The starting design is a 120-residue nanobody that rests its CDR2 and CDR3 loops against a bacterial glycine cleavage system H protein.

Target: MKYTEEHEWLLPDGDDLITVGITSHAAEQLGDVVFVELPEVGTEVSKDDEIVVIESVKAASDILAPLDGEIVEVNEALVDNPGKINDDPQGDAWFFKIKPADLSPMDDYMDDAGYKAFIS

Starting nanobody: QGQLVESGGGLVQPGGSLRLSCADAGDTFSTSSLAWYRQAPGKERELVARIFRGDITNYADFVKGRFTISRDNAKSTLYLQMNSLKPEDTAMYYCARRERGRNLRSIEYWGQGTRVTVSA

The predicted pose of the binder on its target:
Amino acid sequence: MKYTEEHEWLLPDGDDLITVGITSHAAEQLGDVVFVELPEVGTEVSKDDEIVVIESVKAASDILAPLDGEIVEVNEALVDNPGKINDDPQGDAWFFKIKPADLSPMDDYMDDAGYKAFIS
Amino acid sequence: QGQLVESGGGLVQPGGSLRLSCADAGDTFSTSSLAWYRQAPGKERELVARIFRGDITNYADFVKGRFTISRDNAKSTLYLQMNSLKPEDTAMYYCARRERGRNLRSIEYWGQGTRVTVSA
């Protein structure tokens, strides 16, 4: 599992797909999440495009694409139940799956120890 | 950069009603989350209600169904209908617009406030 400085977790998920969500640390900083907007399946994105909207009692933020690629799946359950993000942010509350144009940028992202040091 | 202007405050008896308005000259009104806050003398400012993109609403516990937040995007105006007013509702009421940021951060813009006094 890899992590970004924007508090995303990135999990290789077979078939050259990457599953993306936000970390438990990010969910704690946001507090109760009340609204999420996910990208449309089939959308082609570039790294740093604004692709997820998340709003909580504490903040409103865009979540940026961590890689160039195509959005191939989204977790539709989050739209009706955004509080899942607080309950299981690094499990059931994944946001989207991306088919990256190039996997090599994954080598530049933090591992678990690197991310723990980053948020300490 | 918009300007937020509250109106509709005043003196009312316990059990009475007021409707607060907030005119917003900013061009991000319809895509922002909007809120009412209040501040009683000697107390910290506290959230009263928030309306999110998609018109999802969230209320502070003390509201207990007495207040209703709404907005009119065509008029760029936020409302707070206040019913069953109590002396403890006496405060300066502020509207705020929260714009999305990055990295789980947002920026809030505030009006100057409108005074509500509830007394016999």

Numbering runs sequentially along each chain, without an antibody scheme. In CDR2, F52, R53 and I56 cover the area around target V34 and F35. In CDR3, R98, R100 and G101 follow the target strand from A59 to D62, while L104 reaches the helix bearing A26 and L30.

All structures and binding effects here come from computer prediction, with none measured in a lab. Each variant is built on the template, meaning the best design so far.

## Variant 1: R98I, S106Y

In which direction do R98I and S106Y push predicted binding?

Result: Sharply downward. In the template, both CDR3 residues hydrogen-bond to the target backbone, R98 at S56 and A59, and S106 at A60. Isoleucine's side chain cannot do that, and tyrosine may be too bulky, but the variant has no reliable pose to inspect.

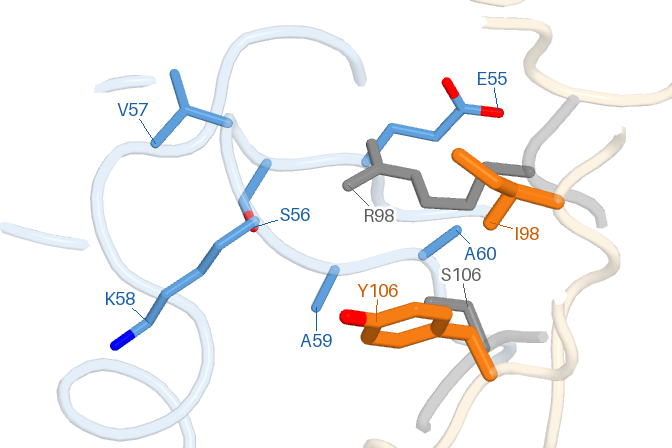
R98I and S106Y near target S56, A59 and A60, with old side chains gray, new ones orange and target residues blue. Dashes in these pictures mark polar contacts in a single prediction; the text goes by what most predictions agree on, which may be fewer bonds.

## Variant 2: F52W, R105F

Is the F52W, R105F variant predicted to be the better binder?

Result: No, far worse. F52 lies against target V34, E55 and S56, whereas R105 only grazes the surface. Tryptophan may overfill the site, though the model cannot place this variant with confidence.

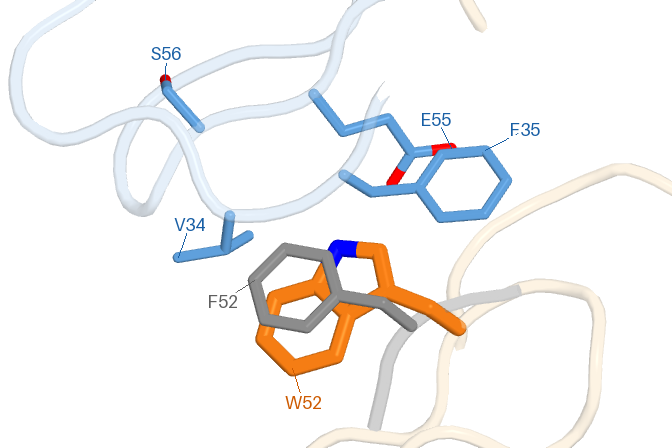
F52W beside target V34, F35, E55 and S56.

## Variant 3: R53I, N58D, N103L

How does the R53I, N58D, N103L variant fare against the template?

Result: It fares better in the prediction and becomes the template. I53 gives up arginine's salt bridge to target E37, stays against F35, and adds packing and a backbone hydrogen bond at E55. L103 settles among hydrophobic target residues I22, A26, L30 and I63, while binder D58 makes no consistent contact.

Target E55 also gains bonds from binder S33 and R98. Burying nonpolar surface and engaging this acid could both help, but the replacements cannot be credited separately.

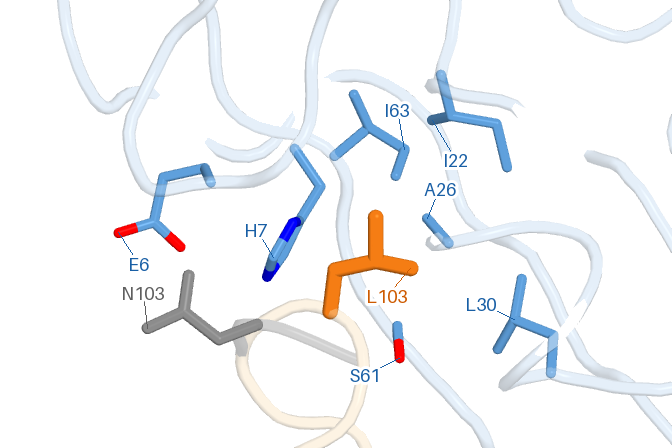
N103L among target I22, A26, L30 and I63.

## Variant 4: F52Y, R102H

What is the predicted binding consequence of F52Y with R102H?

Result: Improvement. Both enter the template. Y52 keeps the ring's contacts with target V34, E55 and V57. H102 trades a salt bridge to target E6 for a hydrogen bond and packing, and adds a backbone hydrogen bond to S61. The compact histidine may fit this edge more closely.

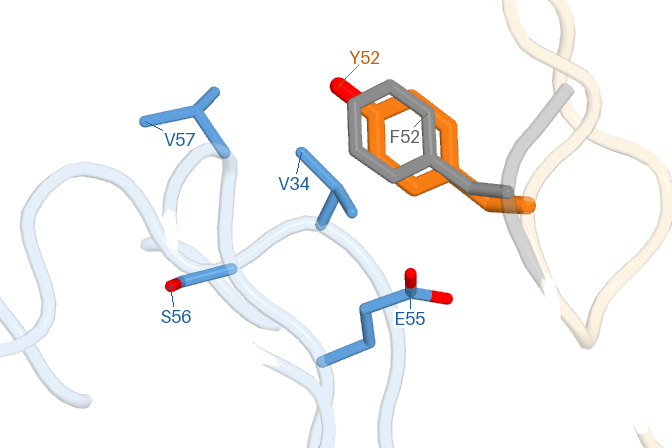
F52Y against target V34, E55 and V57.

## Variant 5: S33G, R98Y

Which is expected to bind more tightly, the S33G, R98Y variant or the template?

Result: The template, by far. Its S33, in CDR1, hydrogen-bonds to target E55, and its R98 forms a salt bridge with the same acid. Removing both partners may be why no dependable pose emerges.

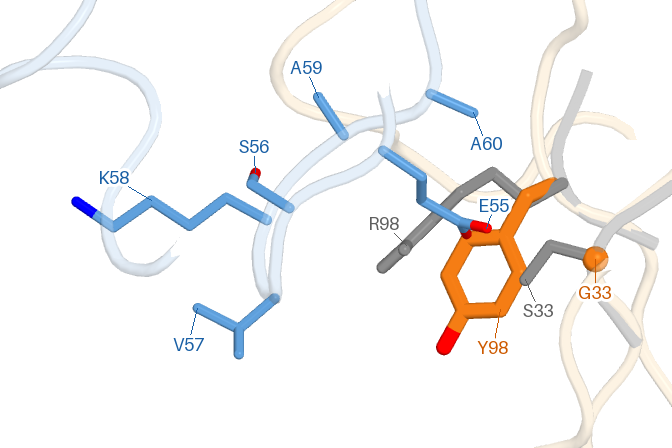
S33G and R98Y, overlaid on the template's pose, near target E55 through A60.

## Variant 6: Y52T, G101Q, S106W

Which way does modelled binding move with Y52T, G101Q and S106W?

Result: Steeply downward. The small T52 keeps target E55 but loses V34 and V57. Q101 loses the backbone pairing with target A60, perhaps because glycine's flexibility suits that stretch. W106 still touches target A59, while binder R98 loses its salt bridge.

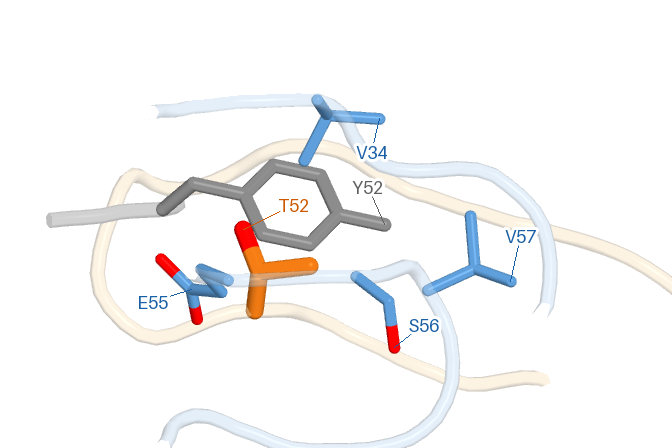
Y52T near target V34, E55 and V57.

## Variant 7: G54K, I56V, S106R

Where do G54K, I56V and S106R push predicted binding?

Result: Far downward. G54 and I56 only skim the target, while S106 rests on its A59. Arginine could crowd that spot, but with the variant's placement uncertain, the contacts do not settle the cause.

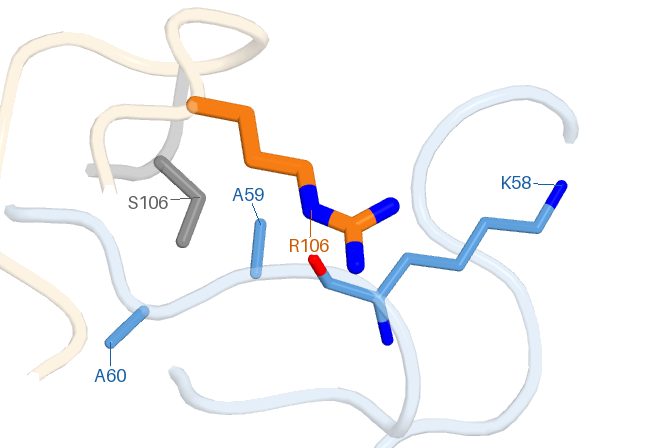
S106R beside target K58, A59 and A60.

## Variant 8: Y52F, I53R

Are Y52F and I53R predicted to make a better binder?

Result: No, a much worse one. Both restore starting residues, yet no convincing pose appears. Phenylalanine has already made the same contacts as tyrosine, so the likelier cost is losing I53's fit against target F35 and E55.

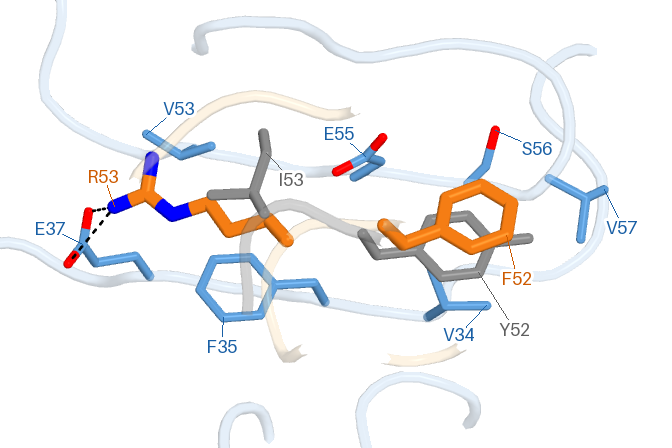
Y52F and I53R near target V34, F35, E37 and E55.

## Variant 9: Y52L, S106R

How does the Y52L, S106R variant fare in the prediction?

Result: Far worse than the template. Leucine removes the flat ring lying on target V34, E55 and V57, and arginine again puts a long, charged chain by A59. Either could account for the lack of a clear binding arrangement.

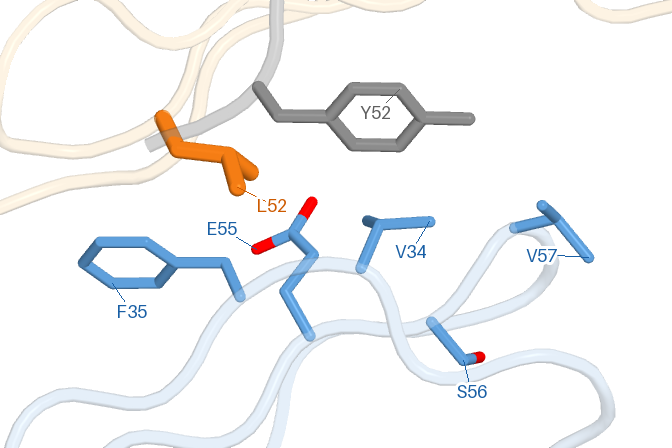
Y52L beside target V34, E55 and V57.

## Variant 10: R50Y, S106D

What is the expected binding consequence of R50Y with S106D?

Result: A large decline. Binder R50 hardly meets target E55, and S106 sits on target A59. Both replacements make the binder more negative, which may be unwelcome on this acidic target, though there is no trustworthy pose to check.

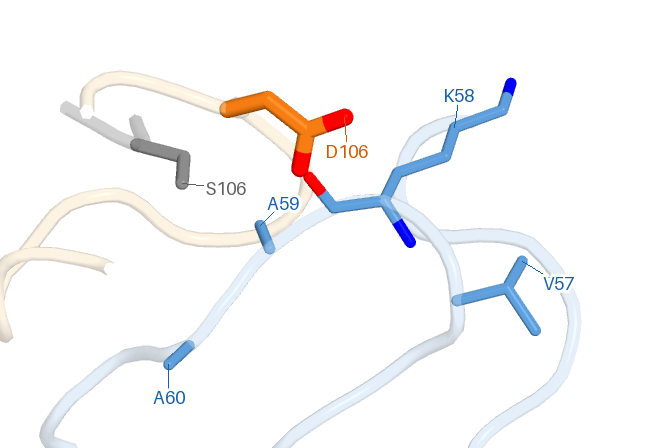
S106D, overlaid on the template's pose, near target K58, A59 and A60.

## Variant 11: E99L, L104S

Which is modelled to bind more tightly, the E99L, L104S variant or the template?

Result: Neither; they look about equivalent, and the template stays. Position 99 remains peripheral. S104 gives up leucine's packing on target H7, A26, Q29 and L30. New hydrogen bonds, from binder L103 to target S61 and binder S106 to target A60, may compensate.

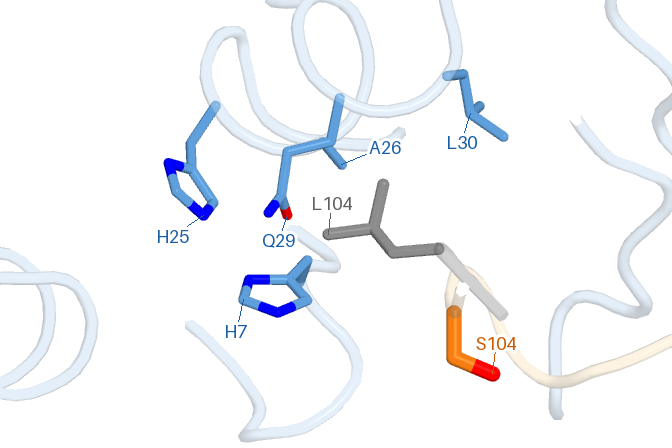
L104S near target H7, A26, Q29 and L30.

## Variant 12: Y52L, S106Q

Which way does computed binding shift with Y52L and S106Q?

Result: Strongly downward. The model finds no secure placement. Once more, the ring over target V34 disappears while the side chain beside target A59 grows, so the two effects remain entangled.

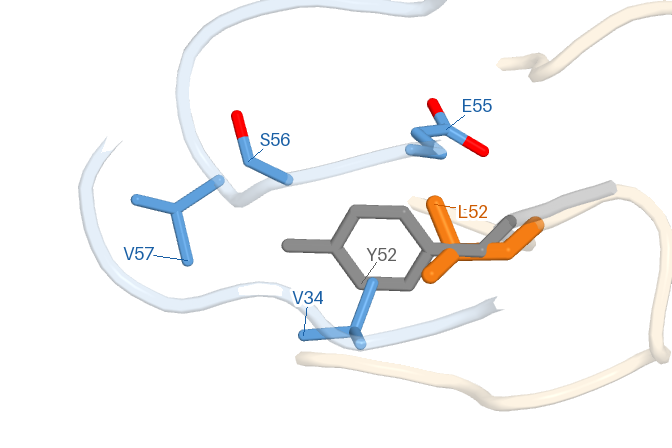
Y52L, overlaid on the template's pose, near target V34, E55 and V57.

## Variant 13: S33R, R100W

In which direction do S33R and R100W push expected binding?

Result: A long way down. The template's R100 stretches across target V53, A60 and S61 and pairs with D62. Tryptophan lacks that charge, and arginine may not fit where S33 meets target E55. The variant's pose is too uncertain to tell.

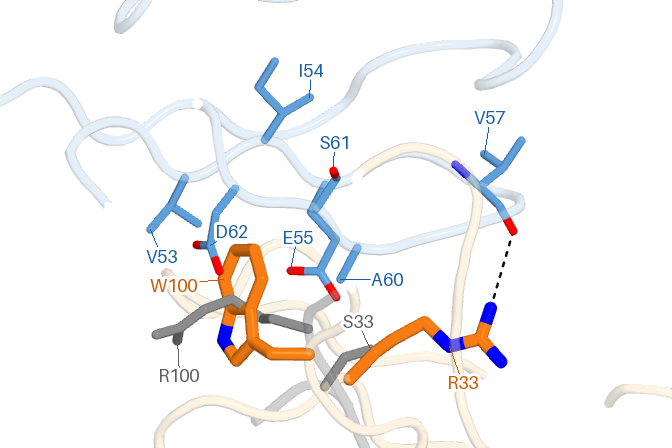
S33R and R100W near target V53, E55 and D62.

## Variant 14: Y52F, R100Y

Is the Y52F, R100Y variant predicted to bind better?

Result: No, far worse. F52 preserves the ring's contacts, but Y100 loses target V53, S61 and the salt bridge to D62. Neighbouring G101 also loses its backbone bond to target D62, which points to R100Y as the probable cause.

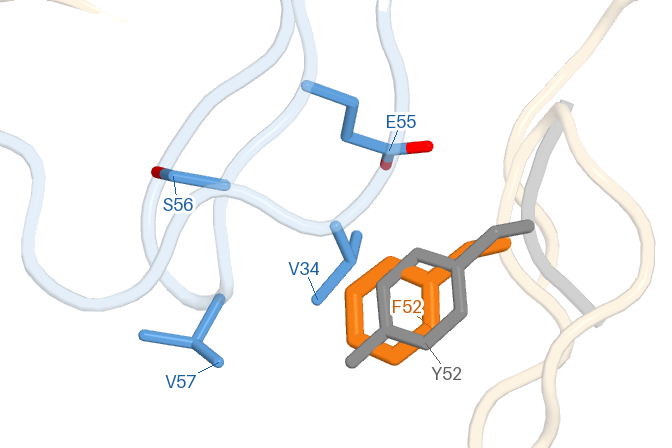
Y52F against target V34, E55 and V57.

## Variant 15: Y52F, L103N

How does the Y52F, L103N variant fare against the template?

Result: It is predicted to fare better and becomes the template. F52 holds target V34 and E55, while N103 leaves the hydrophobic patch. Binder H102 moves from target E6 to E50 and L64, and G101 gains a backbone hydrogen bond to target S61. A better-seated CDR3 may outweigh the lost leucine packing, though neither replacement is tested alone.

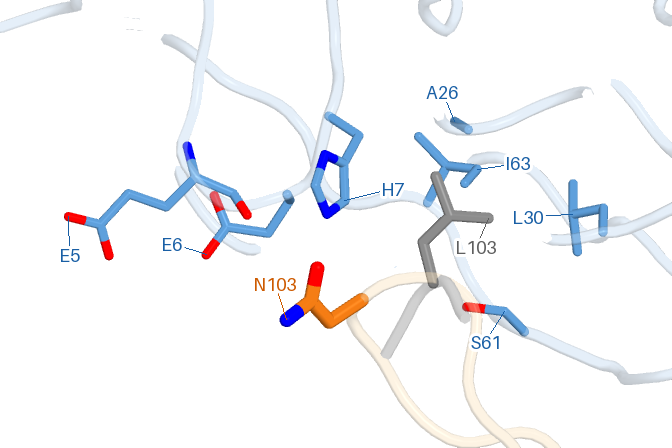
L103N near target E6, A26, L30 and S61.

## Variant 16: F52I, R105K

What is the modelled binding consequence of F52I with R105K?

Result: Decline. I52 still meets target V34 and E55, and K105 is as marginal as the arginine was. The contacts do not explain the drop, though a flat ring may fit better than a branched chain.

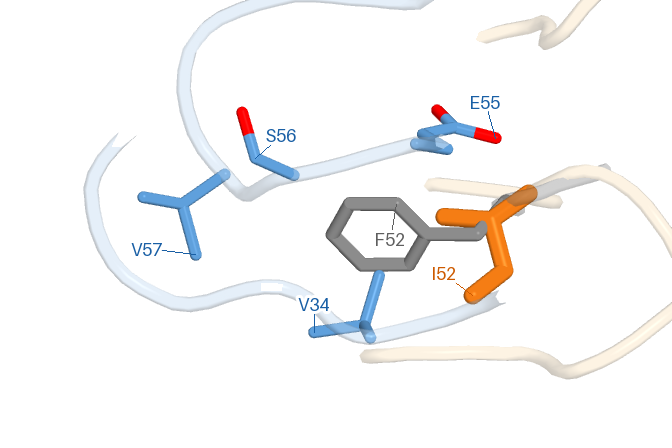
F52I beside target V34 and E55.

## What this target wants

The best design is variant 15, which differs from the start by R53I, N58D and R102H. It is predicted to bind far better than the starting nanobody, with a confidently modelled interface.

Final nanobody: QGQLVESGGGLVQPGGSLRLSCADAGDTFSTSSLAWYRQAPGKERELVARIFIGDITDYADFVKGRFTISRDNAKSTLYLQMNSLKPEDTAMYYCARRERGHNLRSIEYWGQGTRVTVSA

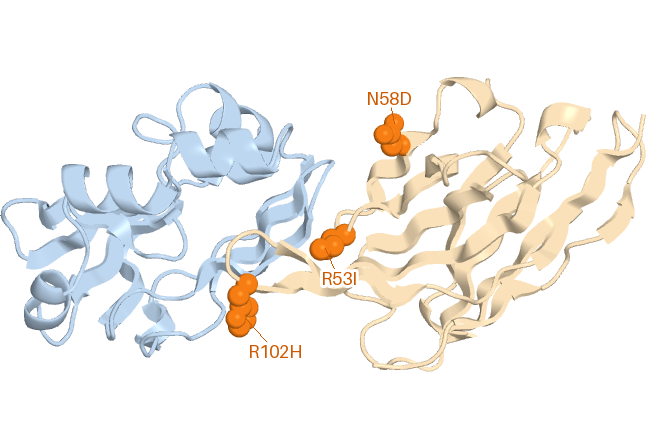
The final complex, with the target pale blue, the binder pale orange and the side chains changed by R53I, N58D and R102H as orange spheres.

The predictions favor a binder that engages the target's acids and pairs with its exposed strand. That means a small hydrogen-bonding residue at 33 and arginine at 98 for target E55, arginine at 100 for target D62, and glycine at 101 for backbone pairing. They also favor phenylalanine or tyrosine at 52 and isoleucine at 53 over target V34 and F35, with histidine at 102 and a small serine at 106.

Hydrophobic contact with the target helix from binder positions 103 and 104 appears more negotiable. The predictions discourage replacing R98 or R100, putting tryptophan or a nonaromatic residue at 52, and enlarging 106, although each of these changes is seen only alongside other replacements.